Design review of a minibinder against a RimI-like acetylase

The target was the ribosomal protein S18 acetylase RimI-like enzyme from Actinomycetes.

Target sequence, possibly a single domain: MSEIEIRVVRYDSLVAQQLVADALADLGRRYGGSGDETPVDVRDFESPSGAFLVAYLGGEPVGCGAWRSHGDDGETAELKRMYTAPAARGRGVARAVLGAVERSAREHGRKRLILECGDKQPEAIAMYESCGYVRIENFGYYRDSPDCLSYGRPL

Starting binder sequence: NADEKFTEAQIDEILRSFSEEEKAMFQRLAKTHREFVKLAKTDGRYAEAARELGRMVRQALAAGRERM

The two are predicted to dock like this:
Amino acid sequence: MSEIEIRVVRYDSLVAQQLVADALADLGRRYGGSGDETPVDVRDFESPSGAFLVAYLGGEPVGCGAWRSHGDDGETAELKRMYTAPAARGRGVARAVLGAVERSAREHGRKRLILECGDKQPEAIAMYESCGYVRIENFGYYRDSPDCLSYGRPL
Amino acid sequence: NADEKFTEAQIDEILRSFSEEEKAMFQRLAKTHREFVKLAKTDGRYAEAARELGRMVRQALAAGRERM
Repeated sequence: MSEIEIRVVRYDSLVAQQLVADALADLGRRYGGSGDETPVDVRDFESPSGAFLVAYLGGEPVGCGAWRSHGDDGETAELKRMYTAPAARGRGVARAVLGAVERSAREHGRKRLILECGDKQPEAIAMYESCGYVRIENFGYYRDSPDCLSYGRPL
Repeated sequence: NADEKFTEAQIDEILRSFSEEEKAMFQRLAKTHREFVKLAKTDGRYAEAARELGRMVRQALAAGRERM
């Protein structure tokens, strides 16, 4: 059984950008067109204010996830760019990435991790709830969208 | 610089500096960009995704050029 290896990579690396493109295309198919329009900066996902992580199976990049700082309190991280390639789904990749993101954010002093999730992602919603995430007041780019389900948990 | 434009000759020079893995990843990214550009010609809902993918392609090229 192949083990999942998680690596921190630069957001502007080719592996990260290729996976982000796949994630945006997947969201675009689910919600029609644009995918995730939330503004991001390359520097959002760099130490110490964030990190971008890639999951590998058998040396193949199969998933990703990231955190960035939210607000100015030094305590809140936002989960972004969660994605698992279709061929690797159902193998624990998303759970492993989420754990690595949580650990990275905790190691950088963050006390909580929050996220926005679209309502057309029932598998992701089930995973977050099973990992102790609870509904919170909407906060981000999609805060006024009826399709946005915001979640959070303490780190 | 994600806004920087590159000529075909500049792109070829940058790609010659990439490893085979980097070339393959760049080619996948560029292919996704081209597919969304095609979608956007007939369905305006894809226009922003196509623009973002284009920025990502140019950013990858700019990073490669900086290493040279």

All structures and binding changes described here were computed, and none was confirmed by measurement.

The first candidate was R28N/R45E. Binder R28, in helix 2, lay against target Q18, while binder R45, in helix 3, touched target G32 and made a backbone hydrogen bond with target S34. The predicted affinity of this variant came out behind that of the starting design. It could not be placed reliably on the target, so its contacts were unknown. Losing two arginines and adding a glutamate may have been a poor match for this acidic target.

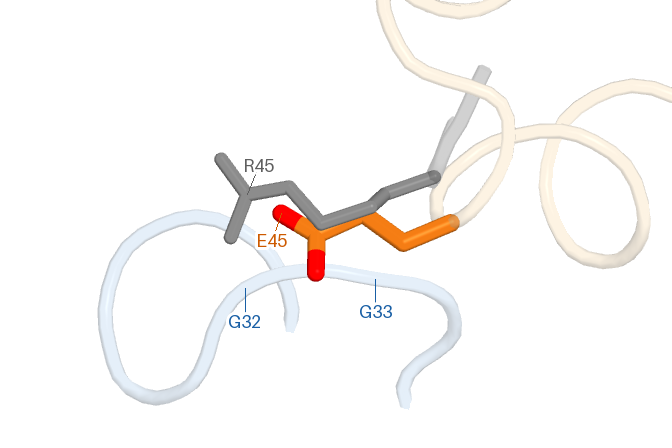
Binder R45E near target G32 and G33, with the old side chain gray, the new one orange and target residues blue. Throughout, dashed lines are the polar contacts of just the one model drawn; the discussion ignores those that don't recur across predictions.

R28K/M56E again changed the residue beside target Q18, along with a helix 3 methionine that rested on target Q17, V20 and A21. Here the pair lowered predicted binding, and no dependable binding geometry emerged. Lysine preserved the charge at binder position 28, which made a carboxylate beside target V20 and A21 the likelier problem, although neither mutation was tested alone.

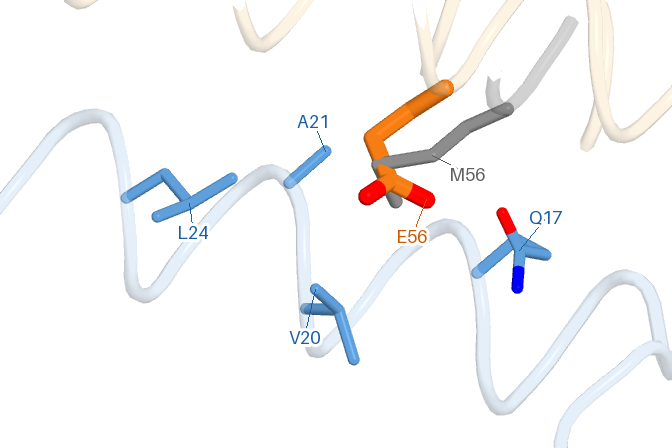
Binder M56E with target Q17, V20, A21 and L24.

F36W/M56T altered the same methionine together with binder F36, which met target A25 from helix 2. The double substitution reduced modelled affinity for the target and left the binder's placement uncertain. Threonine is short and a weak helix former, and tryptophan needs more room than phenylalanine, so either could have been responsible.

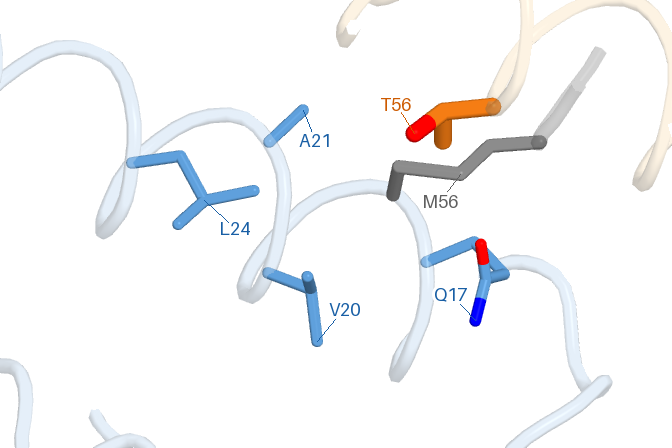
Binder M56T with target Q17, V20, A21 and L24.

E48R/Q59L changed two positions in helix 3. Binder E48 sat against target E37, and binder Q59 only grazed target D12, Q17 and V42. In the predictions, the pair seemed favorable to binding when placed in the starting design, and both mutations were carried forward. Binder R48 formed a salt bridge with target E37 and also touched target S34. Binder L59 settled against the residues that glutamine had grazed, and binder Y46 gained contact with target G32. Turning a like-charge pairing into an attractive one and tightening the packing were both plausible benefits, but their contributions could not be separated.

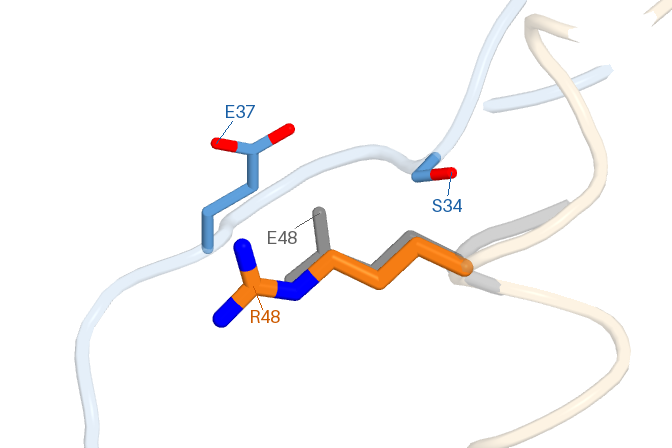
Binder E48R with target S34 and E37.

F26M/A60Y involved two neighbors of target L14: binder F26 pressed on it from helix 2, and binder A60 just reached it from helix 3. My read of the prediction was a large loss in affinity against the best design so far. No trustworthy complex was obtained. Tyrosine may have been too bulky for the space beside target L14, and removing the phenylalanine ring may have weakened the existing hydrophobic packing.

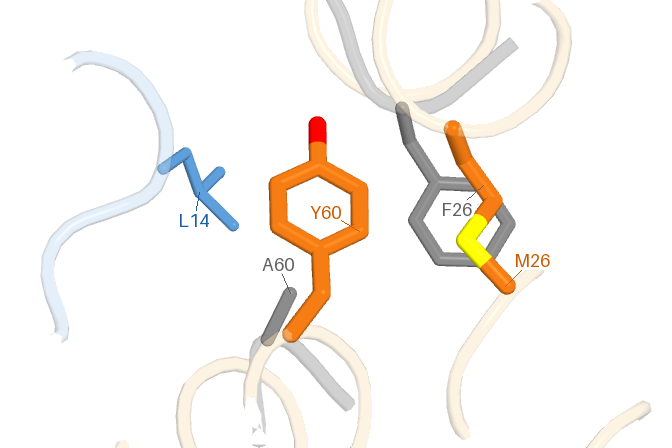
Binder A60Y and F26M with target L14.

M25L/F36S replaced binder M25, which covered target L14 and V15, and binder F36, next to target A25. Set against the best design so far, the variant's computed affinity came out far behind. Its position on the target was unresolved, but both mutations shortened nonpolar side chains and may have loosened helix 2 at separate points along its length.

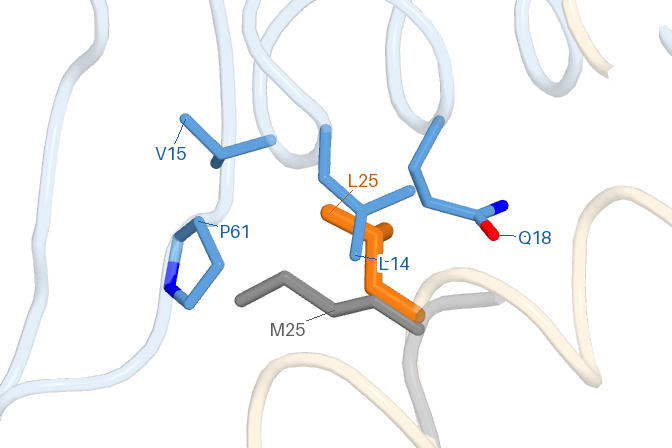
Binder M25L, laid onto the earlier design's pose, with target L14, V15, Q18 and P61.

M25Q/L59F changed the methionine on target L14 and V15 and the recently added leucine on target D12, Q17 and V42. Here the mutations sharply lowered predicted binding, with no reliable arrangement to inspect. A polar amide would be a poor partner for leucine and valine, and a rigid ring might not have fitted at binder position 59.

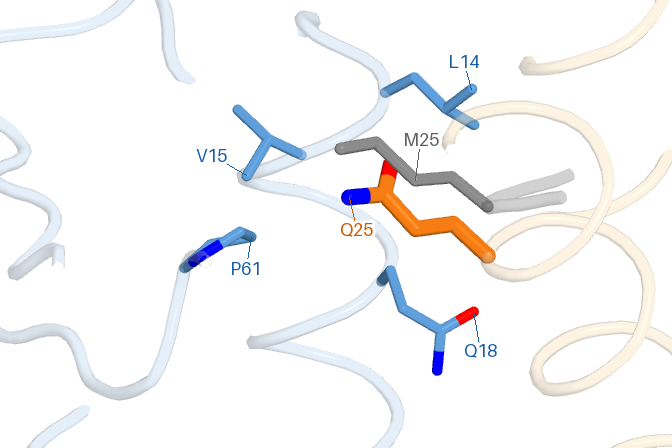
Binder M25Q with target L14, V15, Q18 and P61.

M25I changed only the methionine over target L14 and V15. The substitution reduced predicted affinity relative to the best design so far. Binder I25 kept target L14 and touched target Q18, but lost target V15. This suggested that hydrophobicity alone was not enough, and that methionine's long, flexible chain covered the patch better than a branched one.

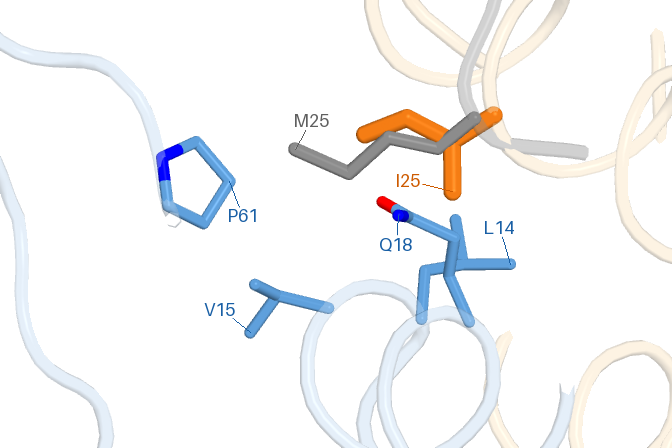
Binder M25I with target L14, V15, Q18 and P61.

E22F/R45Y put aromatic rings in place of binder E22, which touched target L14 from helix 2, and binder R45, which hydrogen-bonded to target S34. Placed in the best design so far, the pair seemed strongly unfavorable to modelled binding. The complex was too uncertain for contacts to explain the result. Backbone hydrogen bonding does not itself require arginine, so the shape or charge of either side chain may have mattered.

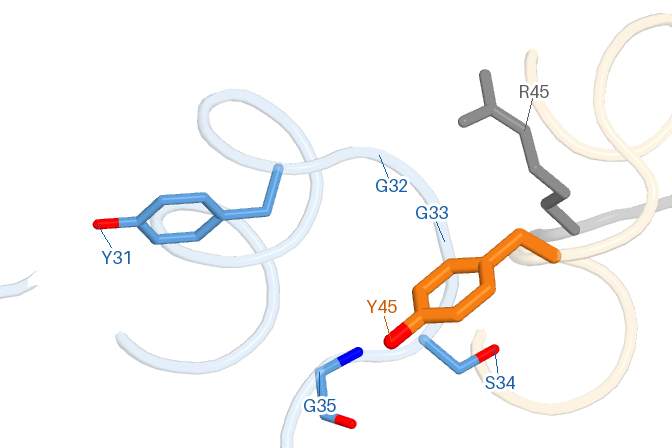
Binder R45Y, laid onto the earlier design's pose, with target Y31, G32, G33, S34 and G35.

L29F enlarged a helix 2 residue that was linked to target Q18 by a hydrogen bond involving the backbone. My read of this prediction was a probable loss in affinity against the best design so far. Binder F29 lay against target L14, Q17 and Q18, but the hydrogen bond was gone and binder L59 lost contact with target D12. The ring may have made room for itself at the expense of neighboring interactions.

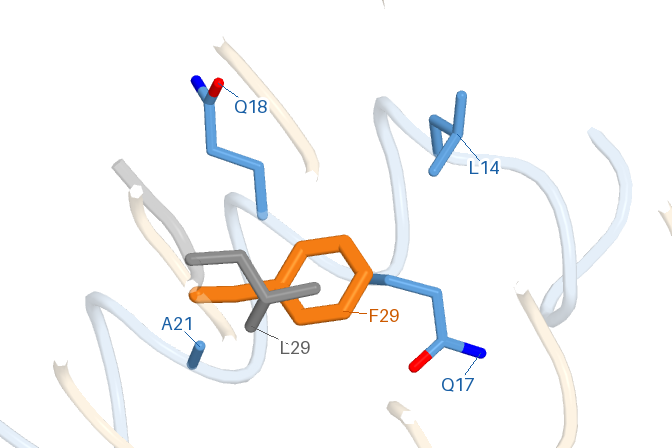
Binder L29F with target L14, Q17, Q18 and A21.

A60V enlarged the helix 3 alanine that only brushed target L14. The variant's predicted affinity came out ahead of the best design so far, and the mutation was kept. Binder V60 fitted against target L14 and Q17. Elsewhere, binder M25 gained target Q18 and binder L53 gained target L24, while binder Y46 lost target G33. A modest increase in nonpolar volume probably filled a gap and let the helices seat more closely.

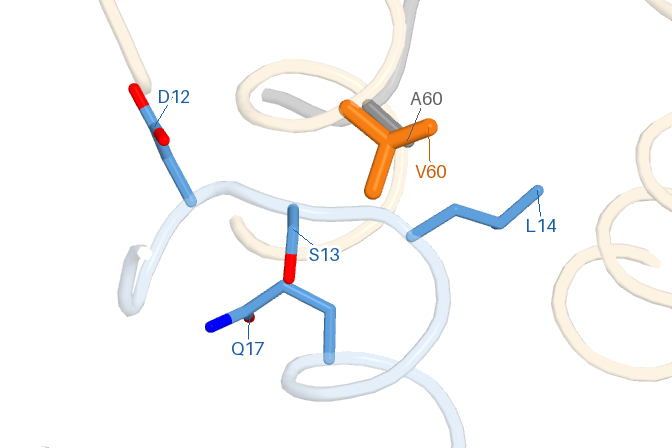
Binder A60V with target D12, S13, L14 and Q17.

E22F/T32Y lay entirely in helix 2, where binder E22 contacted target L14 and binder T32 made only glancing contact with target A25. Here predicted binding fell far below that of the best design so far, and the binder had no well-defined placement. Either ring could have crowded the interface. Both candidates containing E22F fared badly, which cast suspicion on it without isolating it.

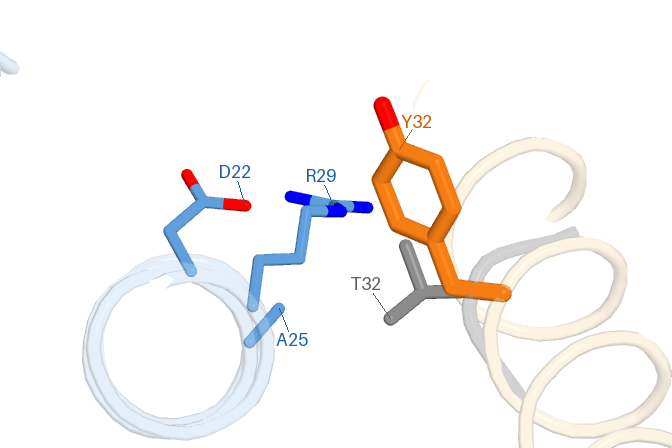
Binder T32Y, laid onto the earlier design's pose, with target D22, A25 and R29.

Y46H/V60H introduced histidines at binder Y46, beside target G32, and binder V60, against target L14 and Q17. The substitutions greatly reduced computed affinity for the target, and new contacts could not be assigned. As with the earlier tyrosine, a larger and more polar ring at binder position 60 may have suited target L14 poorly, though a second mutation was present each time.

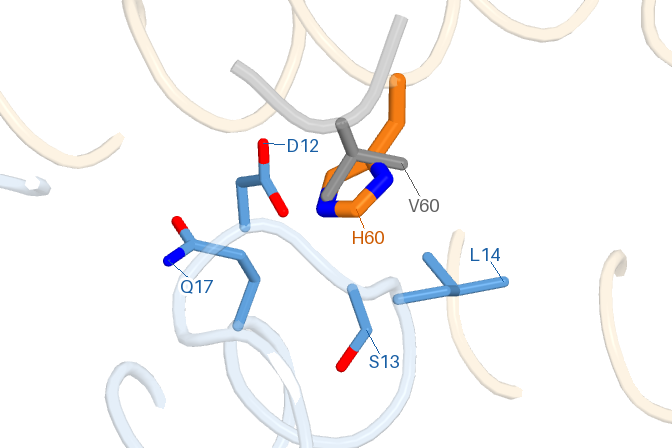
Binder V60H with target D12, S13, L14 and Q17.

G64A/R67N changed two residues near the end of helix 3, neither in steady contact with the target. Added to the best design so far, the pair seemed favorable to predicted binding, and both were retained. The new residues made no steady contact either, so the interface offered no explanation. Alanine favors a helix more than glycine does and might have steadied this end of the binder.

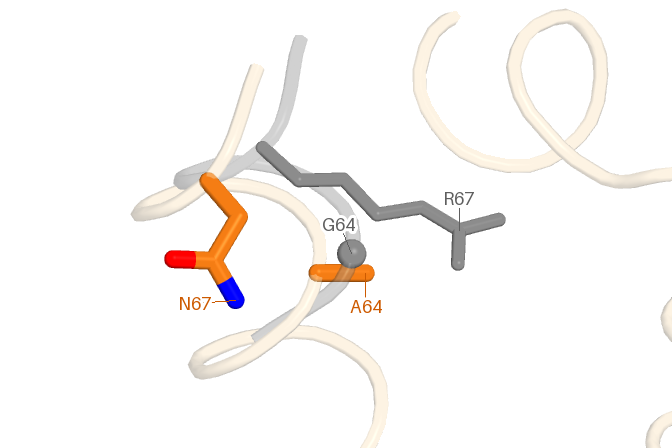
Binder G64A and R67N, with no target residue close enough to be drawn.

A63G removed the methyl group from a helix 3 alanine that rested on target D12. I read the prediction as a probable loss in affinity against the best design so far. Binder G63 hardly reached target D12, although binder A49 gained a backbone hydrogen bond to target S34. Weaker packing and a more flexible helix likely outweighed that gain.

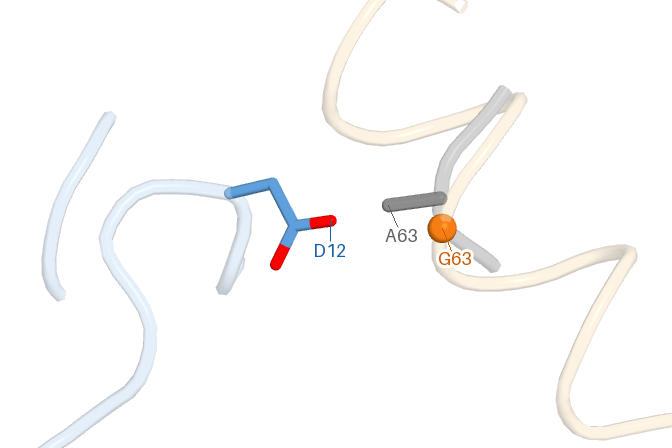
Binder A63G with target D12.

M56R/E66R placed two arginines in helix 3. Binder M56 by then lay on target V20 and A21, and binder E66 had no lasting target contact. The variant's predicted affinity came out ahead of the best design so far, and both mutations were kept. Binder R56 traded the methionine's packing for a hydrogen bond to target Q17. Binder R66 formed a salt bridge with target D12, although it also approached the like charge of target R10, and binder A49 lost contact with target L24. The new polar interactions and added positive charge probably outweighed these costs, but neither mutation could be credited alone.

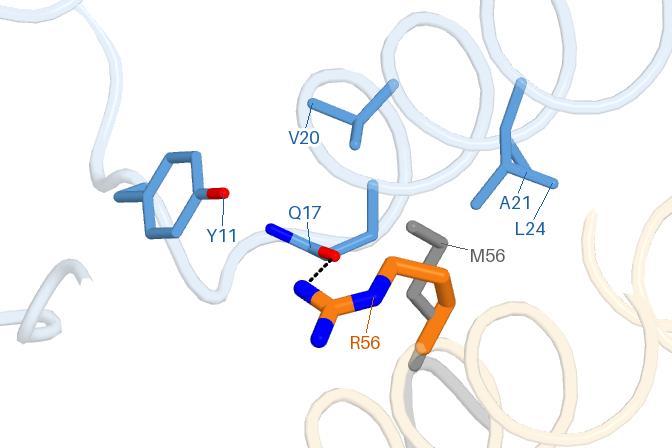
Binder M56R with target Y11, Q17, V20, A21 and L24.

The best design overall carried E48R/M56R/Q59L/A60V/G64A/E66R/R67N. It was predicted to bind far better than the starting design, and its interface was modelled with confidence.

Final binder sequence: NADEKFTEAQIDEILRSFSEEEKAMFQRLAKTHREFVKLAKTDGRYARAARELGRRVRLVLAAARRNM

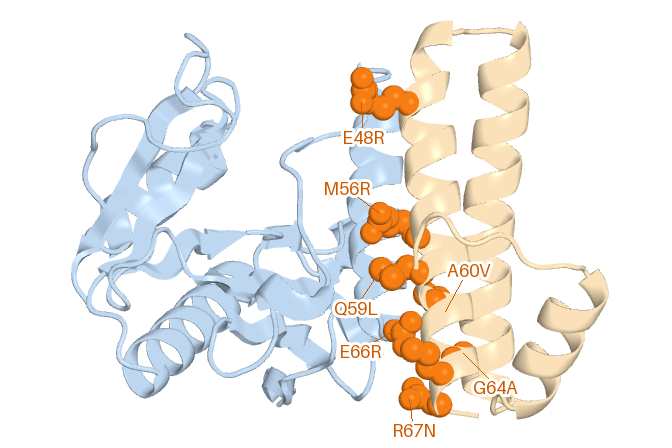
The whole final complex, with the target pale blue, the binder pale orange and side chains that differ from the start as orange spheres.

The predictions favored a binder that surrounded target L14 with closely fitted nonpolar side chains: a flexible methionine at binder position 25, the original phenylalanine at 26 and a compact valine at 60. Nearby, binder L59 covered target D12, Q17 and V42, while leucine was preferred to phenylalanine at binder position 29 and alanine to glycine at 63. The final interface also rested on binder R28 pairing with target D22, binder L53 against target A21 and L24, and binder F36 and Y46 along the target stretch from A25 to G32, although their individual value was not established.

Around that core, the predictions favored designs with arginine at binder positions 48 and 66, facing target E37 and D12, and a long side chain at 56 able to reach target Q17. They argued against shortening or branching binder M25 and against glycine late in helix 3. With less certainty, because those mutations came in pairs, they also argued against adding glutamates at the interface, replacing binder F36, or introducing rings at binder positions 22, 32, 45, 59 and 60.